Nanobody mutants against a DUF1858 domain-containing protein

The target is a DUF1858 domain-containing protein from the Terrabacteria group, and the sequence used may be a single domain of it. The site is a mostly helical surface where methionines and other hydrophobic residues lie alongside several lysines.

Target sequence: MKKISLDDTIFKIVTAYPEIKEILFGLGFEDIIKPMMLKTAGKLMTLRKGSSFKKIELNAIVEEFKLHGFEIEE

Starting nanobody (VHH) sequence: QLQLVESGGGLVQAGGSLRLSCTASGSTDFMGWFRQGPGKEREFVAVIDVSDGSWYYVDSVKGRFTISRDNAKNTLYLQMNSLKSEDTAVYYCAAVNVRDRKLWYWGKGTRVTVSS

Predicted complex (target, then binder):
């Protein structure tokens, strides 16, 4: 079981699990996964912050990750 | 459109210090500094999350550079200490508003030259 936290940085989780880029793209987080953004803002951005910034429900993020074999630690 | 105006660049001897400033014309979610040395690609230096003050620095500047922000003046700072010749570059202020589709807004840059 692949485990990530809503408070891990996007850089950390994408580095650990490159397939997360596809999940993030499908959720509408297209900009943060671009290389320049990932290496900069991605060092501070998290799923929890992204949920708030983009007004995407946290539950929708959790469910999408579960569908891809991840367990979300809140 | 969000505008970013840098200042504070100049000529300084190695071992010296400079403080760069960048004033933003509107709201931002992340602000940061990039630099481009002679014959090099633009490289990331540091970033700050405007909302909570968290920051990240590249290893080459850790302990020498400090990123900070004055919220009342909507101004970003980069305090550069113990300057080295390899720090010579045009320094660009950059910002992100996550609700915009535009990735980074860029200032026009301020030149820092470190002489030996």
């Amino acid at each position: 079981m692949k485990k990530i936290s809503l408070d891990d940085t996007i850089f950390k989780i994408v580095t650990a699990y490159p397939e997360i880029k596809e999940i993030l793209f499908g959720l509408g987080f297209e900009d943060i996964i671009k290389p320049m953004m990932l290496k900069t803002a991605g060092k501070l951005m998290t799923l929890r912050k992204g949920s708030s910034f983009k007004k995407i429900e946290l539950n929708a993020i959790v469910e999408e990750f579960k569908l891809h074999g991840f367990e979300i630690e809140e | 459109q969000l505008q970013l105006v840098e200042s504070g660049g100049g000529l300084v001897q190695a071992g010296g210090s400079l403080r760069l400033s960048c004033t933003a014309s509107g709201s931002t979610d992340f602000m940061g500094w990039f630099r481009q040395g002679p014959g090099k690609e633009r490289e990331f230096v540091a970033v700050i999350d405007v909302s909570d003050g968290s920051w990240y620095y590249v290893d080459s500047v850790k302990g020498r550079f400090t990123i900070s922000r004055d919220n009342a003046k909507n101004t970003l700072y980069l305090q550069m200490n113990s300057l080295k010749s390899e720090d010579t570059a045009v320094y660009y202020c950059a910002a992100v508003n996550v609700r915009d589709r535009k990735l980074w807004y860029w200032g026009k840059g301020t030149r820092v030259t470190v002489s030996s």

All structures and binding outcomes here are inferred by computation, not measured. Residues are numbered sequentially along each chain, not by an antibody scheme. Each mutant is built on and compared with the template, the best design so far, which at first is the starting nanobody.

1. W104Q is predicted to bind far worse. Binder Trp104 rests against target Met36 and Met37, whereas the glutamine mutant cannot be placed reliably on the target. A smaller, polar amide is probably a poor substitute for a broad indole ring against methionines.

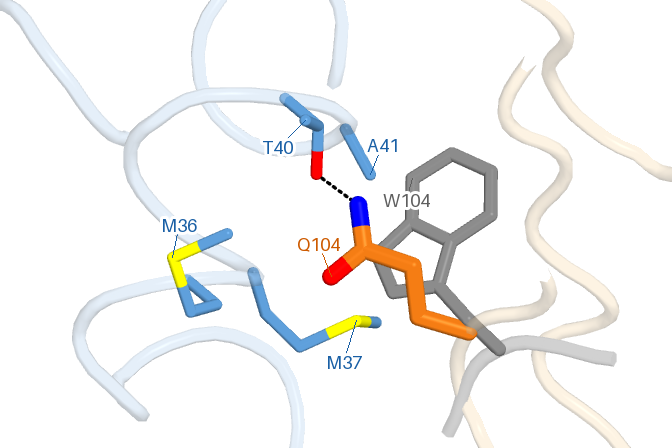
W104Q beside target Met36, Met37, Thr40 and Ala41, with the old side chain gray, the new one orange and target residues blue. Dashes in these pictures mark polar contacts in a single prediction; only those that persist from model to model count as bonds in the text.

2. D49Q+Y56D strongly underperforms in silico. In the template, Asp49 forms a salt bridge with target Lys49, and Tyr56 lies against target Lys43 and hydrogen-bonds to it. The mutant has no dependable binding pose. Both lysine contacts may suffer, but the two mutations cannot be judged separately.

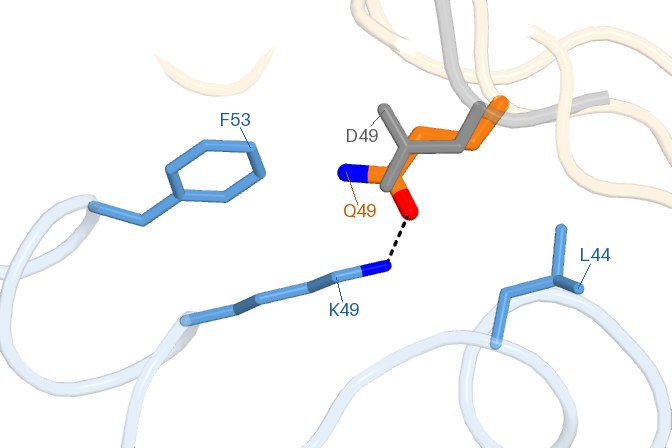
D49Q near target Leu44, Lys49 and Phe53.

3. With L103G, the modelled interface improves. Binder Leu103 contacts target Asp31, Lys34 and Met37, while glycine only grazes Met37. Binder Trp104 gains a hydrogen bond to target Thr40, although binder Val98 loses its backbone hydrogen bond to target Lys54. Removing the leucine may let the neighbouring tryptophan settle more favorably. This mutant becomes the template.

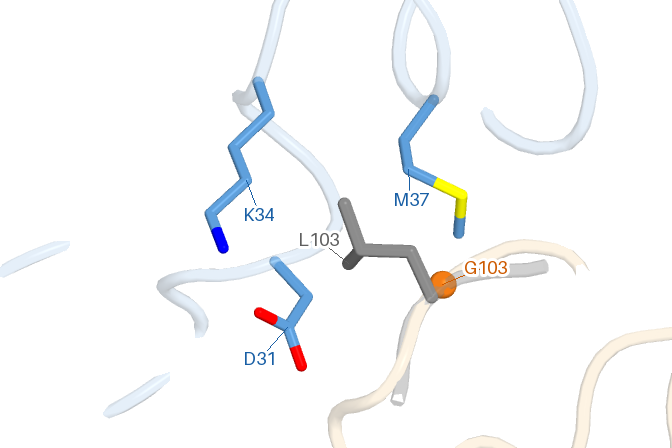
L103G beside target Asp31, Lys34 and Met37.

4. D29T+D49A is predicted to destabilize the complex. Binder residue 29 still meets target Phe53, but Ala49 gives up the salt bridge to target Lys49 and only brushes target Leu44. Binder Ser51 and Arg99 now contact target Phe53, and Val98 regains its backbone bond to target Lys54. The lost charge pair plausibly outweighs these gains, though neither mutation is tested alone.

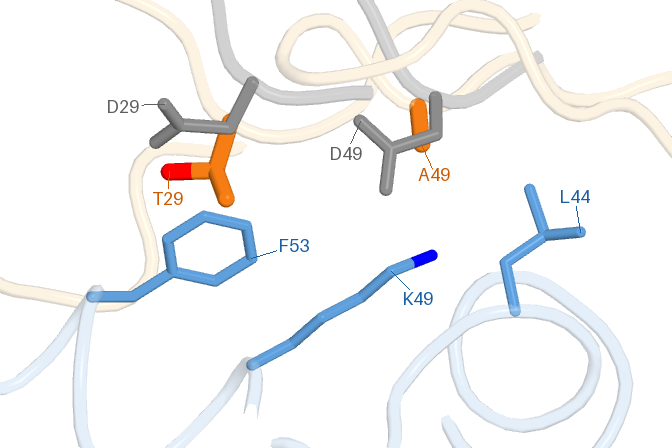
D29T+D49A with target Leu44, Lys49 and Phe53.

5. F30I makes the modelled interface deteriorate sharply. Binder Phe30 sits among target Ala41, Leu44, Met45 and Phe53, and with isoleucine no convincing complex emerges. Hydrophobicity alone seems insufficient here, perhaps because a branched side chain lacks the ring's reach and flat face.

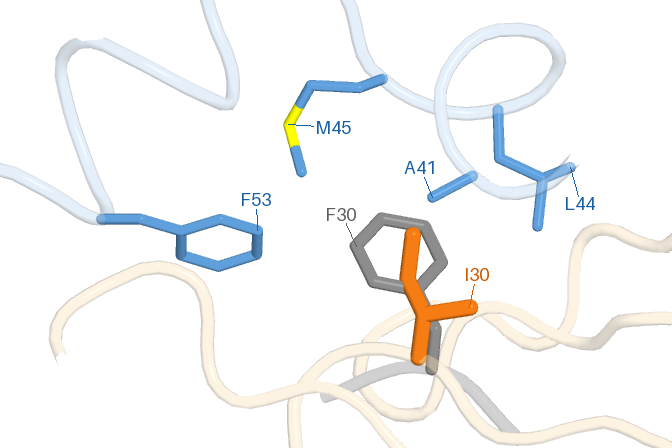
F30I among target Ala41, Leu44, Met45 and Phe53.

6. The F30Y mutant is predicted to bind worse. Tyrosine touches the same target residues as phenylalanine, namely Ala41, Leu44, Met45 and Phe53, so the contacts do not explain the drop. One possibility is the cost of burying a hydroxyl in a nonpolar patch.

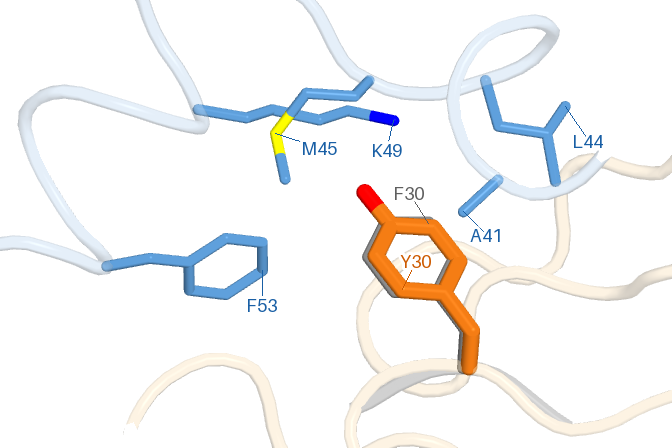
F30Y with target Ala41, Leu44, Met45, Lys49 and Phe53.

7. I48H underperforms in silico. Both side chains make only marginal contact with target Leu44, and binder Tyr56 gains packing against that leucine. The interface offers no clear cause; a polar histidine may fit the nanobody's own structure less well.

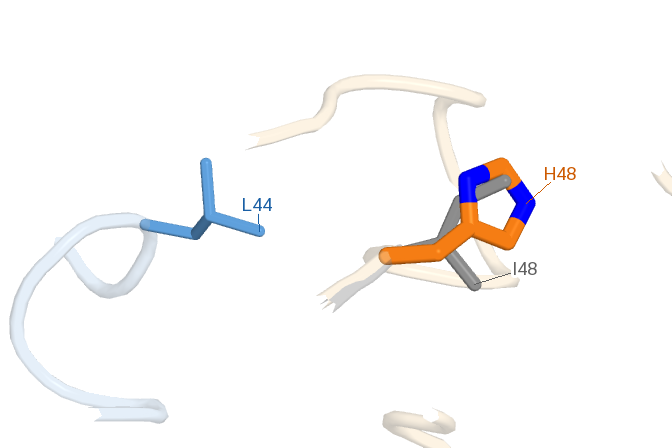
I48H near target Leu44.

8. F30R+Y56F is predicted to destabilize the complex severely, and its pose is uncertain. Arginine brings a charge to the binder position facing target Ala41, Leu44, Met45 and Phe53, while Phe56 lacks the hydroxyl that tyrosine can offer target Lys43. Other substitutions at binder position 30 make the arginine suspect, but Y56F may also contribute.

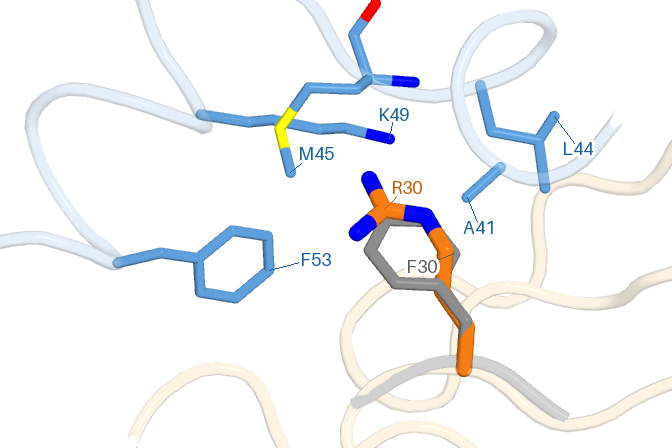
F30R laid onto the template's pose, with target Ala41, Leu44, Met45, Lys49 and Phe53.

9. For D29E+F30Y, predicted binding is far worse. Binder Glu29 keeps the contact with target Phe53, but Tyr30 loses it, retaining target Ala41, Leu44 and Met45. Binder Val96 also leaves target Met37. The drop exceeds that of F30Y alone, suggesting that the longer acid adds strain in this pairing.

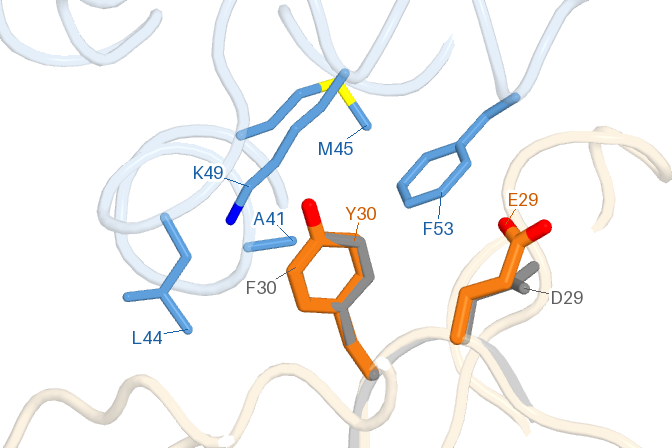
D29E+F30Y with target Ala41, Leu44, Met45, Lys49 and Phe53.

10. R99S leaves predicted binding about the same. Binder Arg99 only skims target Phe53 and Lys55, and serine makes no consistent contact, so the arginine appears to add little. The template is unchanged.

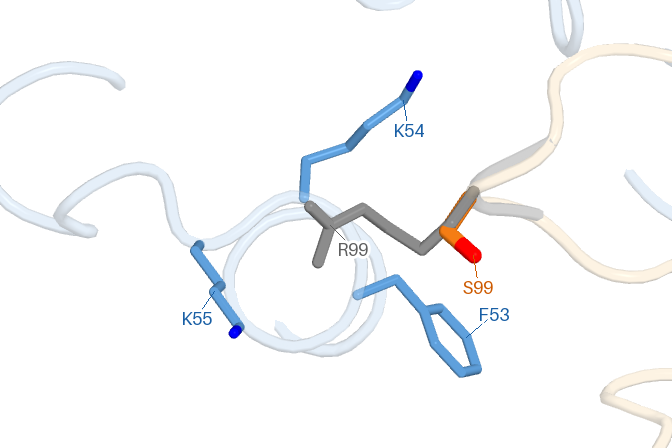
R99S near target Phe53, Lys54 and Lys55.

11. With Y56A, the modelled interface deteriorates greatly. The binder tyrosine's hydrogen bond and packing with target Lys43 give way to faint contact with target Lys43 and Leu44. Tyrosine probably suits lysine because its ring can lie along the hydrocarbon chain while its hydroxyl meets the amine. Alanine does neither.

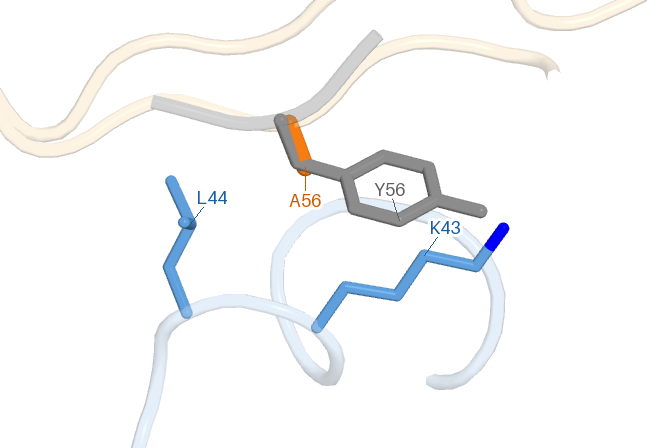
Y56A beside target Lys43 and Leu44.

12. S51G outperforms the template in silico. Neither serine nor glycine touches the target consistently, and the only new feature is that binder Arg99 approaches the similarly charged target Lys55. The contacts therefore do not explain the gain, though glycine may ease the backbone between binder Asp49 and Asp52. S51G joins L103G in the template.

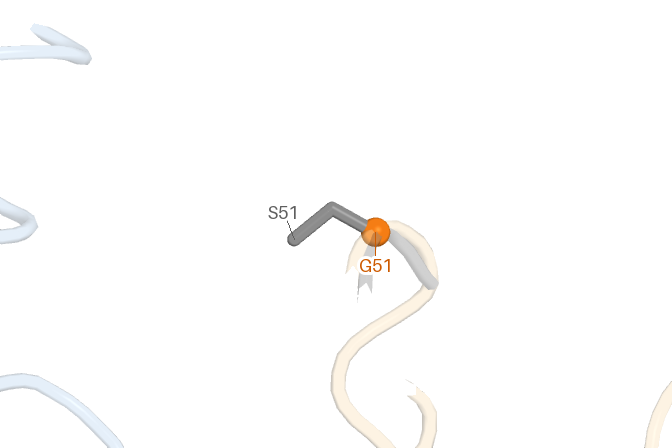
S51G, with no target residue close enough to be drawn.

13. W104Y is predicted to bind much worse. Tyrosine preserves packing with target Met36, Met37 and Thr40, as well as the hydrogen bond to Thr40. Elsewhere, binder Tyr56 loses its hydrogen bond to target Lys43, which binder Phe44 now touches, and binder Val98 and Arg101 lose packing with target Lys54 and Asp31, respectively. The smaller ring may keep its local contacts only by shifting how the nanobody sits.

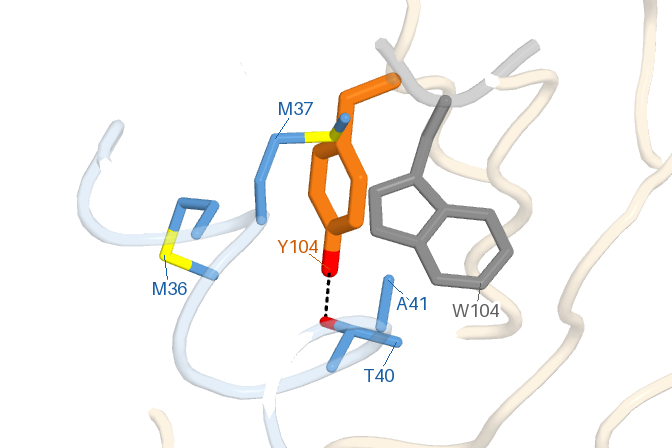
W104Y against target Met36, Met37, Thr40 and Ala41.

14. V98F+R101S is predicted to stabilize the complex. Binder Val98 contacts target Phe53 and Lys54, whereas Phe98 reaches target Ala41, Met45 and Phe53 and forms a backbone hydrogen bond to Lys54. Binder Arg101 lies against target Asp31 but near the positive target Lys54; Ser101 instead makes backbone and side-chain hydrogen bonds to Asp31. Binder Trp104 also reaches target Ala41, while Val96 loses target Met37. Fuller hydrophobic packing, new hydrogen bonds and less repulsion could all help, so neither mutation can take sole credit. Both enter the template.

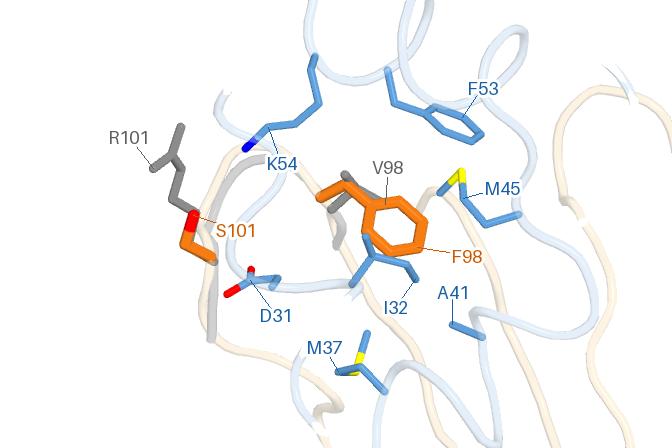
V98F+R101S with target Asp31, Ile32, Met37, Ala41, Met45, Phe53 and Lys54.

15. F30R+S54T underperforms by a wide margin in silico. The template's Phe30 contacts target Ala41, Leu44, Met45, Lys49 and Phe53, and its Ser54 hydrogen-bonds to target Lys49. The mutant yields no trustworthy pose. A positive charge in a hydrophobic patch beside a lysine is a likely cause, although neither mutation is isolated.

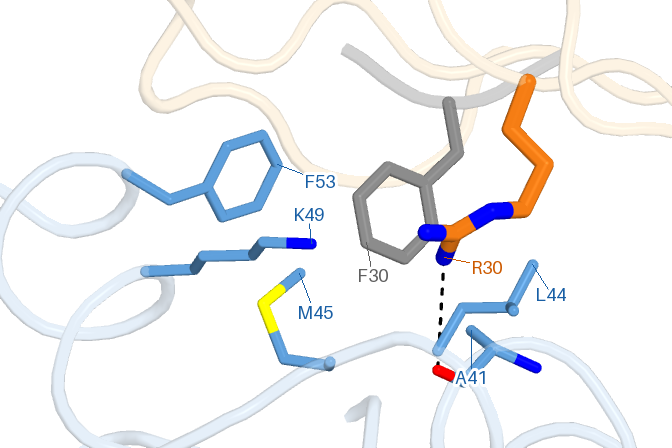
F30R among target Ala41, Leu44, Met45, Lys49 and Phe53.

16. D29N+R99S performs much like the template in silico. Binder Asn29 still lies against target Phe53, while Ser99 largely gives up arginine's packing there and removes a positive charge near target Lys55. Binder Phe98 trades target Ala41 for Ile32, and Ser101 gains a hydrogen bond to target Lys54. These changes may roughly cancel, and neither mutation is carried forward.

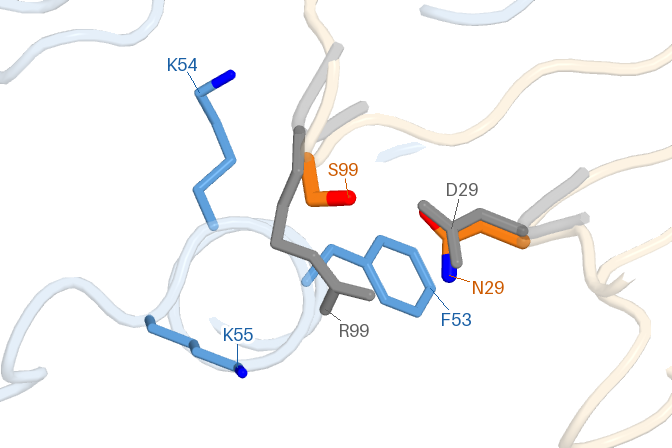
D29N+R99S near target Phe53, Lys54 and Lys55.

17. With D49E, the modelled interface deteriorates. Glutamate keeps the salt bridge to target Lys49 and adds packing with that lysine and target Phe53; binder Tyr56 and Val96 also gain contact with target Leu44 and Met37, respectively. However, binder Ser54 loses its hydrogen bond to target Lys49, Phe98 loses target Ala41, and Trp104 loses packing with target Thr40. Binder Asp100 also approaches the negative target Asp31. The extra methylene seems to preserve the charge pair at the expense of the surrounding fit.

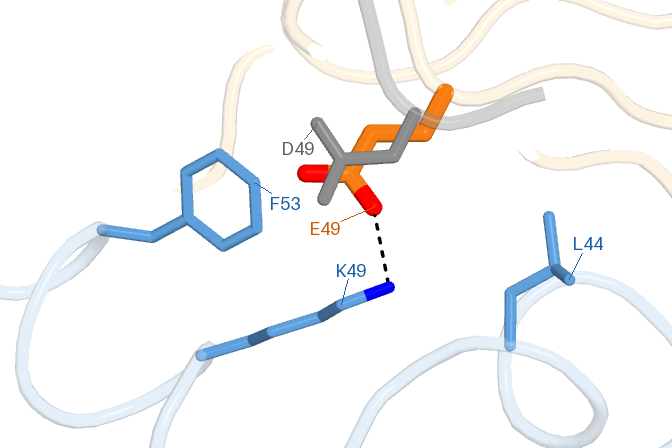
D49E beside target Leu44, Lys49 and Phe53.

The best design overall is mutant 14, which carries L103G+S51G+V98F+R101S. It is predicted to bind far better than the starting nanobody, and its interface is modelled with confidence.

Final sequence: QLQLVESGGGLVQAGGSLRLSCTASGSTDFMGWFRQGPGKEREFVAVIDVGDGSWYYVDSVKGRFTISRDNAKNTLYLQMNSLKSEDTAVYYCAAVNFRDSKGWYWGKGTRVTVSS

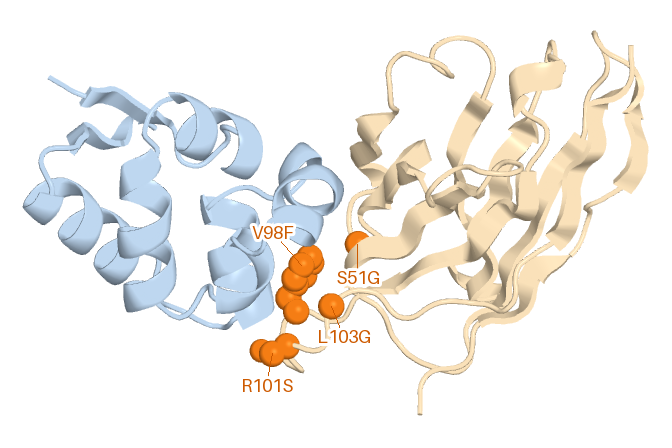
The final complex, with the target pale blue, the binder pale orange and side chains that differ from the start as orange spheres.

The predictions favor a binder that covers this target's hydrophobic surface with aromatic rings. Phenylalanine at binder position 30 and tryptophan at 104 appear to carry the interface, the first against target Ala41, Leu44, Met45 and Phe53, the second against target Met36, Met37 and Thr40. Binder Phe34, Phe44 and Val47 add packing but are untested. The lysines are best served in the models by binder Tyr56 against target Lys43 and a short acid at binder position 49 against target Lys49, supported by binder Asp52 and Ser54. Glycine is favored at binder positions 51 and 103, as is the pairing of Phe98 with Ser101, while position 99 tolerates serine.

The predictions argue against branched, hydroxyl-bearing or charged replacements for binder Phe30, smaller side chains at 104, alanine at 56, histidine at 48, and lengthening or neutralizing binder Asp49. Even conservative replacements at binder positions 30, 49 and 104 are predicted to weaken binding while keeping their main contacts, so this site appears to need the exact shape as well as the matching chemistry.